Mutating a minibinder against the FidL-like protein of the Enterobacter cloacae complex

Target sequence: MIKLDSDYDFVLEPNRKASIHINGTLTFNDRNYDLNRAYFMEYSRKNNSFYYEMHIVNKSKHKLDNTPDELFEAYFMAQNLSAPFYLKVSKIRNNLYLTEGLKRTYFTCLRT

Starting minibinder, 78 residues: SNIKNDKIVMLMVRVLDDKKNGILHIVITATYVHDGKIRVEAFVFPVPLDTSKEEIKKRIKEVAKKEMGIKDVILIEN

The predicted pose of the binder on its target:
């Protein structure tokens, strides 16, 4: 069983660059891992405007991040640098955006 | 600012095939806004590869309630 408890800081820049910084904890079979890393992406917009095609161009980890890459990336990120992934990005307010992964999403729910 | 809704709670479910091990990985991701940050909590659990969609939906609701404290989940298949 895998648990994730983290903050995501997503930045979308006008020059086709984006980044996401993840801070938190990943738990795998009662083992806790520290998670503090960034993924750097380049993006393009689909003609339907809500969806961004992203591909990872670089990544970095804080020295205290001990989460195995394949464990985190397999479940919570794009698989590799040669495979694009798609995000739906919704602006909530200035400087705050909600991102939704579209690939392999089977269910969406509403909670109030 | 006068923002009463700085926090949005969204639940997304992904199903990842692991045919090599004969299982599906069910990824429940809860996203909400807290203190100007996007919080992401997730729980991943396995089910057999041949588990029906109806049983998967039932397991999602059980796990969301038991492991994540999320009630009253209405699943909309995409």

The site had two exposed strand edges. Binder strand 3 paired with the target's N-terminal strand, with binder Ile38, Val40, Ala42 and Val44 making backbone hydrogen bonds to target Tyr8, Ser6, Leu4 and Ile2. Binder strand 1 paired with target Phe107 and Cys109, while binder Leu16, His25 and Val27 covered Tyr75 and Phe76 on a target helix.

Nothing was measured in a lab: all structures and effects here were computed predictions. Each mutant was built on and compared with the best design so far, called the template.

1. R39N, A42E and N78R together had a negative predicted effect. Binder Arg39 had formed salt bridges with target Asp5 and Asp7, Ala42 had rested against target Leu4 and Phe76, and Asn78 had grazed target Tyr106. The mutant could not be placed reliably. Losing the salt bridges or pushing a carboxylate into a hydrophobic patch could each have been responsible.

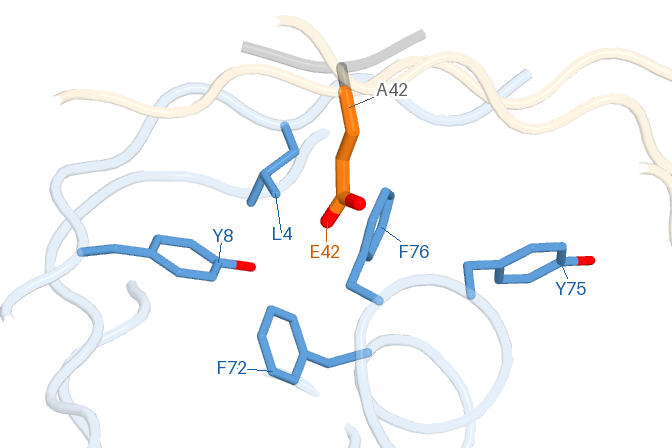
A42E overlaid on the template's pose, with the old side chain gray, the new one orange, and target residues including Leu4 and Phe76 blue. Here and below, any dashes link polar atoms that lie close in one sampled model; the description keeps to bonds found in a majority of the models.

2. V40H, I60W and N78Y were predicted to diminish binding. In the template, Val40 lay against target Tyr8 and Ile60 against target Phe107. The larger rings may have crowded the interface or the binder's core, but there was no dependable pose to check.

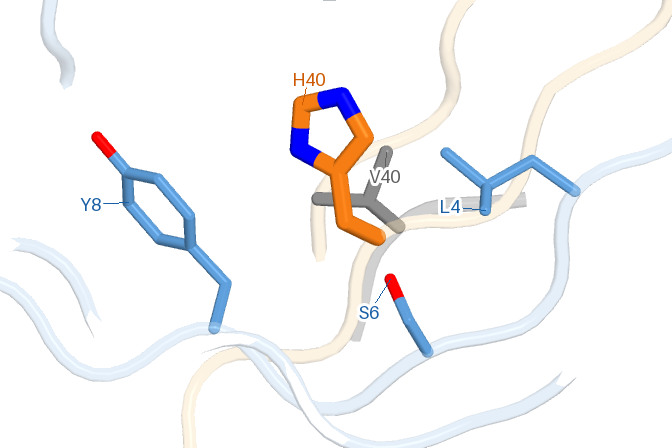
V40H beside target Leu4, Ser6 and Tyr8.

3. For R39Y alone, the predicted effect was negative. The binding mode became uncertain, plausibly because a neutral tyrosine could not replace arginine's charge pairing with target Asp5 and Asp7.

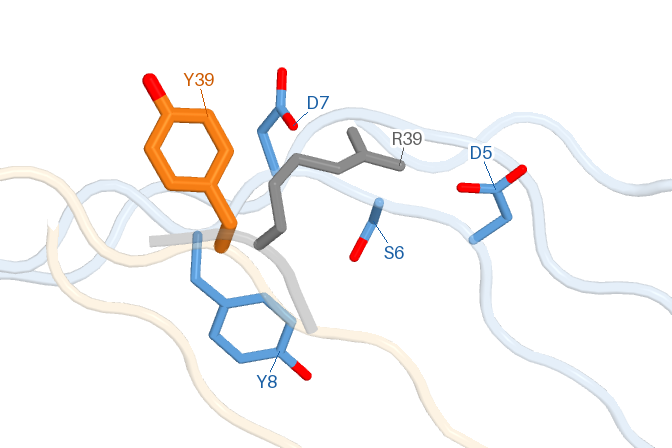
R39Y with target Asp5 through Tyr8.

4. M12F left predicted binding about the same. Methionine had leaned on target Glu100, whereas phenylalanine met target Thr105 in a shifted pose. Gains elsewhere, including a hydrogen bond from binder Val13 to target Arg104, may have offset the lost bond between binder His25 and target Tyr75. The mutation was not kept.

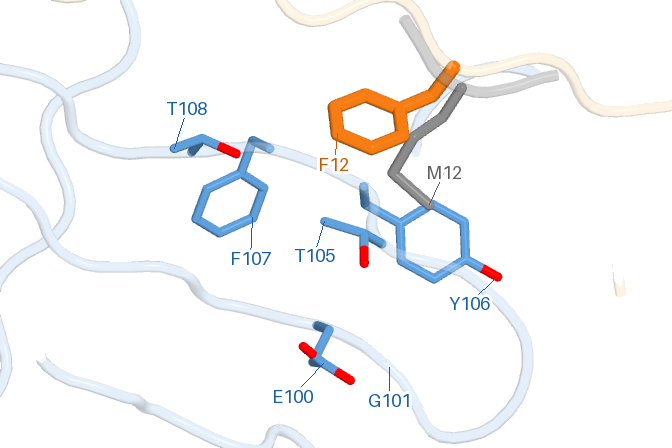
M12F near target Glu100, Thr105 and Phe107.

5. N78D was predicted to be neutral and was dropped. The binder's last residue gave up its marginal contact with target Tyr106. Binder His25 again lost its hydrogen bond to target Tyr75, suggesting that this bond mattered little.

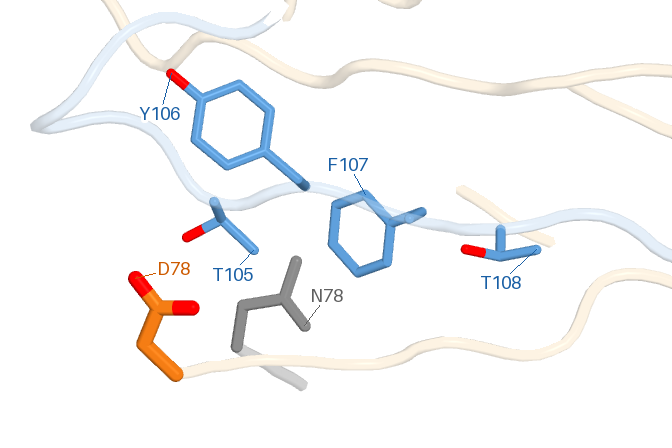
N78D with target Thr105 through Thr108.

6. M12E was predicted to boost binding greatly, and this mutant became the template. Where methionine had pressed against target Glu100, glutamate only skimmed Glu100 and Gly101, and binder Arg39 gained contact with target Ser6. These contacts did not explain the gain, since neighboring carboxylates would ordinarily repel.

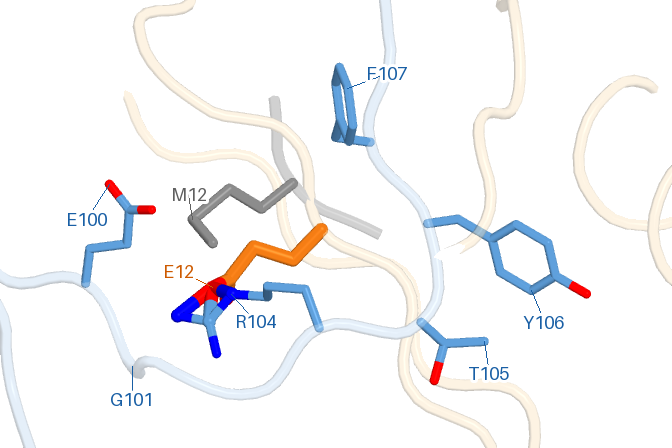
M12E near target Glu100, Gly101 and Arg104.

7. T31E, F43W and I74G had a strongly negative predicted effect. Binder Thr31 had contacted target Leu98, Phe43 had lain across target Met1 and Lys3, and Ile74 had brushed target Thr108 and Cys109. No trustworthy pose emerged. A charge beside leucine, a bulkier ring and a flexible glycine within a strand were all possible causes.

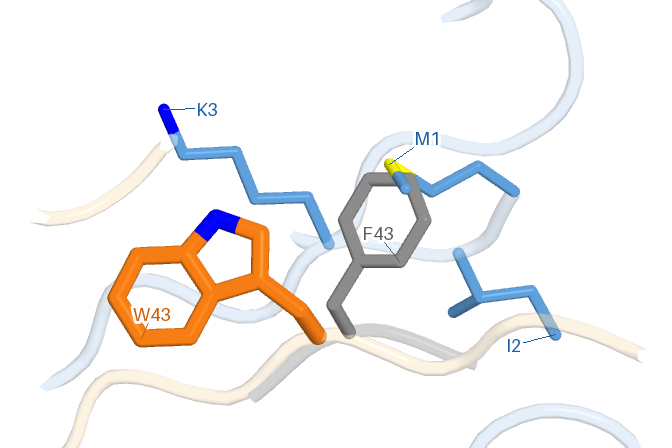
F43W with target Met1, Ile2 and Lys3.

8. L11F, A42V and I76T were predicted to diminish binding sharply. Binder Leu11 and Ile76 had made only glancing target contacts, while Ala42 had fitted against target Leu4 and Phe76. Branched valine may have been too big there, but the mutant's placement was unresolved and no mutation could be singled out.

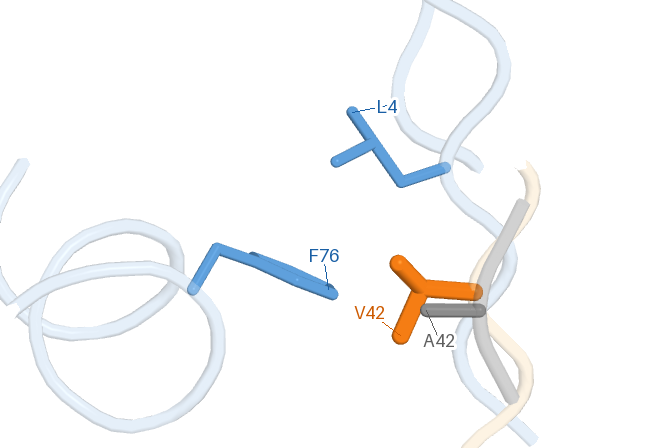
A42V beside target Leu4 and Phe76.

9. With R39F, the predicted effect was strongly negative. Phenylalanine had no charge to offer target Asp5 and Asp7, and no convincing complex formed in the prediction. Asparagine and tyrosine had also appeared in poorer mutants here, which pointed to a need for the salt bridges.

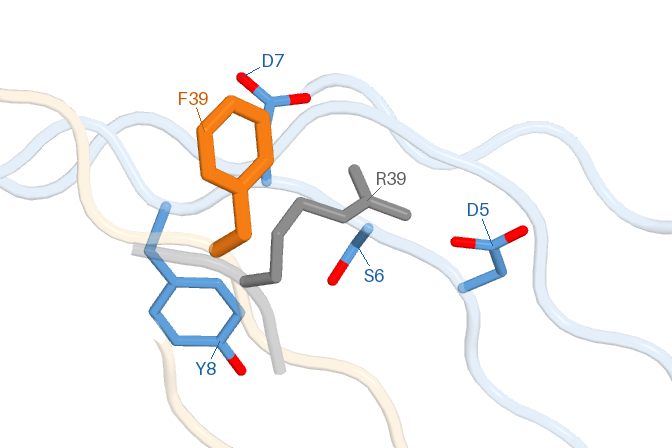
R39F with target Asp5 through Tyr8.

10. I74Q had a positive predicted effect and joined M12E in the template. Isoleucine had only grazed target Thr108 and Cys109, whereas glutamine made a backbone-to-backbone hydrogen bond with target Leu110. Binder Asn78 also gained a bond to the backbone of target Thr105. The benefit may therefore have come from how strand 4 settled, more than from glutamine's amide.

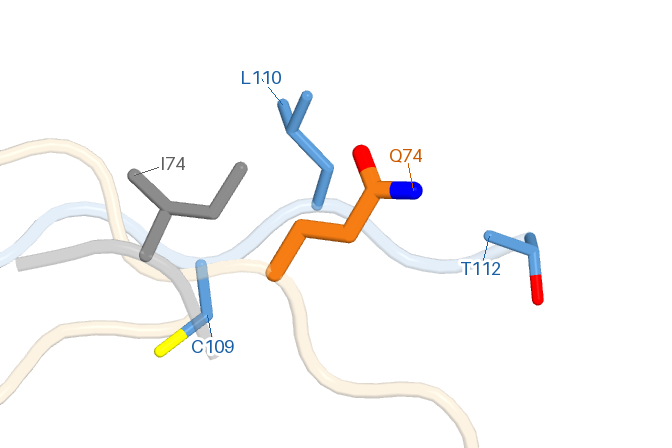
I74Q near target Cys109, Leu110 and Thr112.

11. A42G made little difference to predicted binding, so the template stood. Glycine kept the backbone bond to target Leu4 but lost the methyl group's contacts with target Leu4 and Phe76, and the binder also lost contacts with target Tyr106 and Asp5. Apparently the methyl was dispensable.

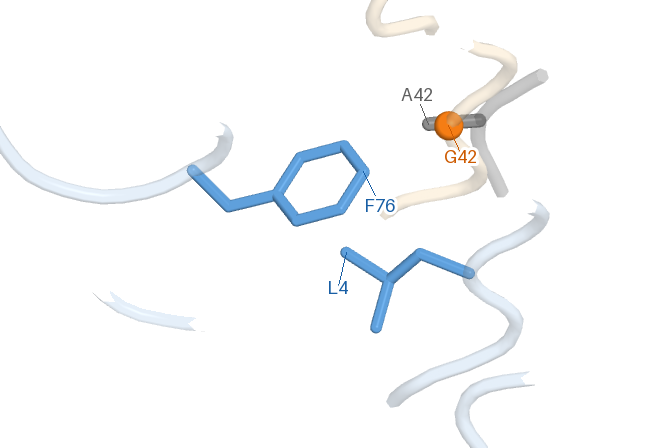
A42G beside target Leu4 and Phe76.

12. K53Y was predicted to diminish binding severely. Neither residue at this binder helix position held a stable target contact, yet binder Val13 lost its backbone pairing with target Phe107, and binder Val15 came away from target Tyr106. The effect was presumably indirect, perhaps through the helix displacing strand 1.

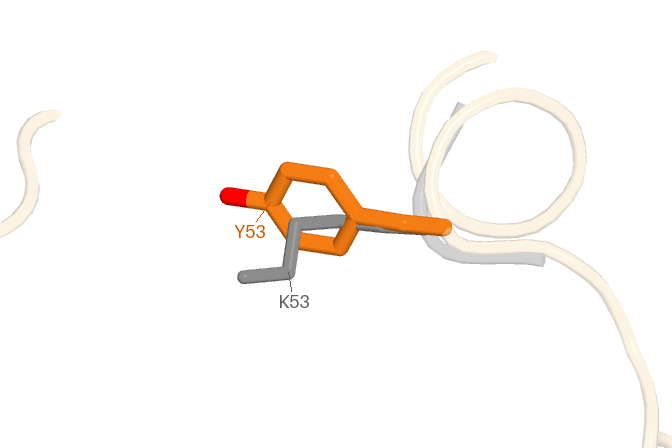
K53Y with the old binder overlaid on the new pose and no target residue near enough to draw.

13. V9L, K37R and A42G together were predicted to boost binding, and all three entered the template. Binder Lys37 had scarcely reached target Asp7, but arginine formed a salt bridge with it. Position 9 traded packing against target Leu98 for a light touch on target Ile92, Gly42 kept its backbone bond, and binder Arg39 gained a bond to the backbone of target Ser6. With A42G neutral alone, the salt bridge was an appealing explanation, though K37R was never isolated.

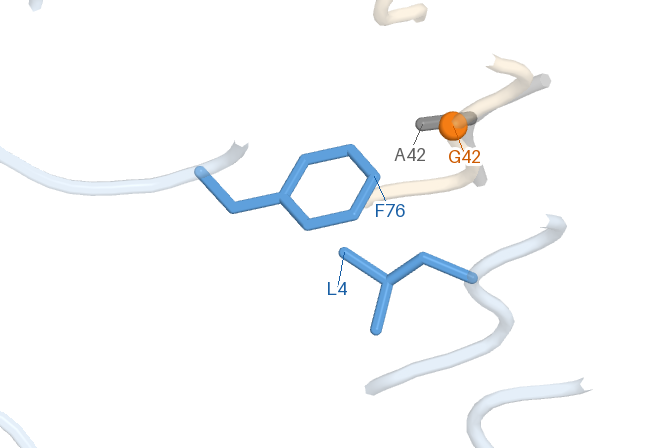
A42G in the triple mutant, with target Leu4 and Phe76.

14. The predicted effect of I38R was strongly negative. Isoleucine had nestled against target Tyr8 and Leu96. Arginine kept the backbone pairing with Tyr8 and added hydrogen bonds to target Thr99, but lost that packing. The new bonds probably could not pay for putting a charge in a hydrophobic spot.

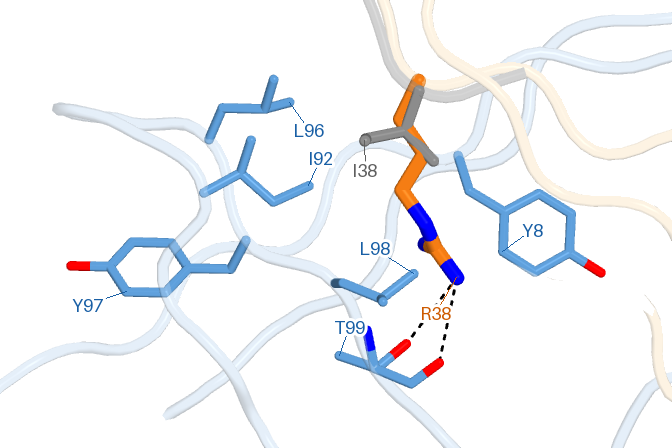
I38R among target Tyr8, Leu96 and Thr99.

15. I70L was neutral in the prediction and was not adopted. Neither side chain engaged the target consistently, so swapping these similar hydrophobics likely changed little.

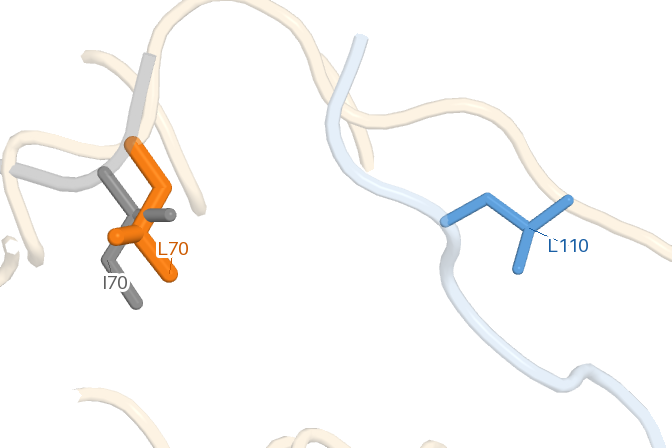
I70L with target Leu110.

16. F43Y left predicted binding essentially unchanged and was not kept. Both rings lay against target Met1 and Lys3, and the hydroxyl added no evident interaction.

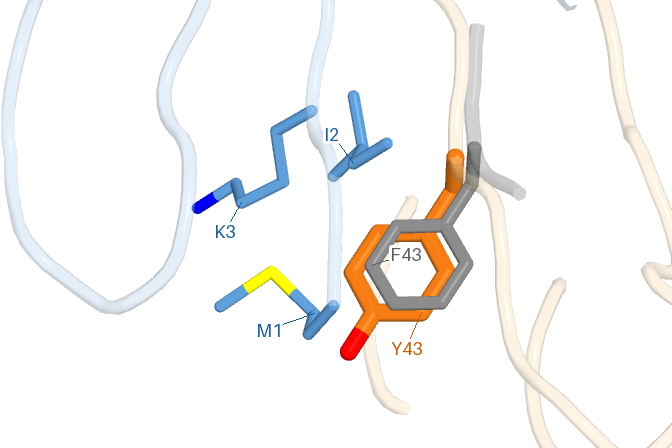
F43Y with target Met1, Ile2 and Lys3.

17. A64I had no clear predicted effect, and the template stayed. Unlike alanine, isoleucine just reached target Cys109. Among other changes, binder Glu67 gained a salt bridge to target Lys3 while binder Val27 lost contact with target Phe76, possibly an even trade.

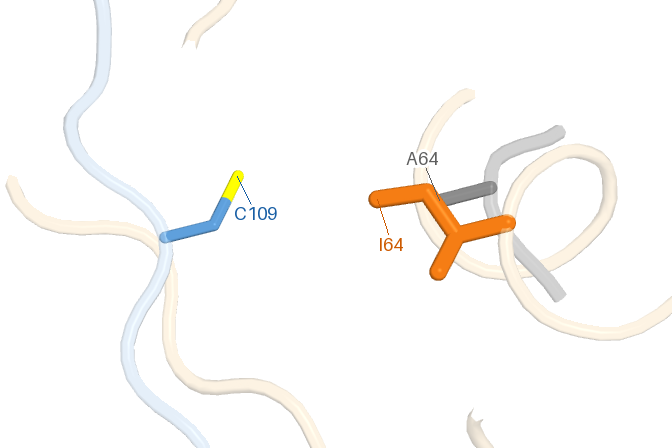
A64I with target Cys109.

The best design was mutant 13, which carried V9L, M12E, K37R, A42G and I74Q. Its interface was modelled confidently, and its predicted binding was far better than the starting design's.

Final sequence: SNIKNDKILMLEVRVLDDKKNGILHIVITATYVHDGRIRVEGFVFPVPLDTSKEEIKKRIKEVAKKEMGIKDVQLIEN

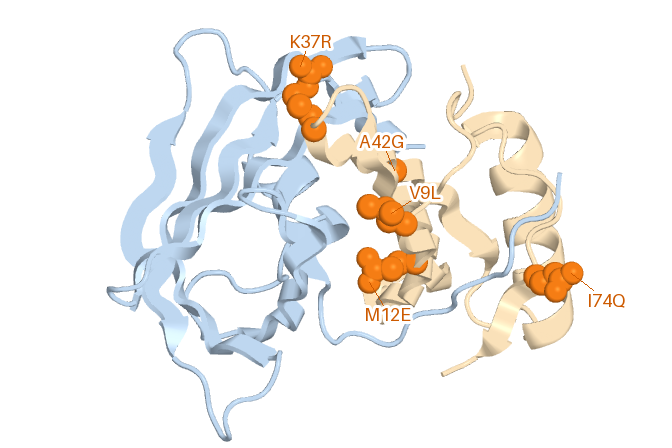
The final complex, with the target pale blue, the binder pale orange and the mutated side chains as orange spheres.

For this target, the predictions favored a binder strand paired along target Ile2 to Tyr8 through binder positions 38, 40, 42 and 44. That strand did best with hydrophobic Ile38 against target Tyr8 and Leu96, and with Arg39, probably helped by Arg37, facing the target's aspartates. Position 42 accepted alanine or glycine, and position 43 phenylalanine or tyrosine. Binder Val40 stayed on target Tyr8, and binder Leu16, Val27 and Val44 covered the target's Tyr75 and Phe76 patch, although none was tested individually. Glu12 and Gln74 each helped the binder, though the former's role was unexplained and the latter's backbone bond was not among the final contacts.

The predictions argued against an uncharged residue at binder position 39, arginine at 38 and tyrosine at 53, even though 53 lay off the interface. Side chains larger than alanine at 42 also looked risky, on evidence from combined mutations only.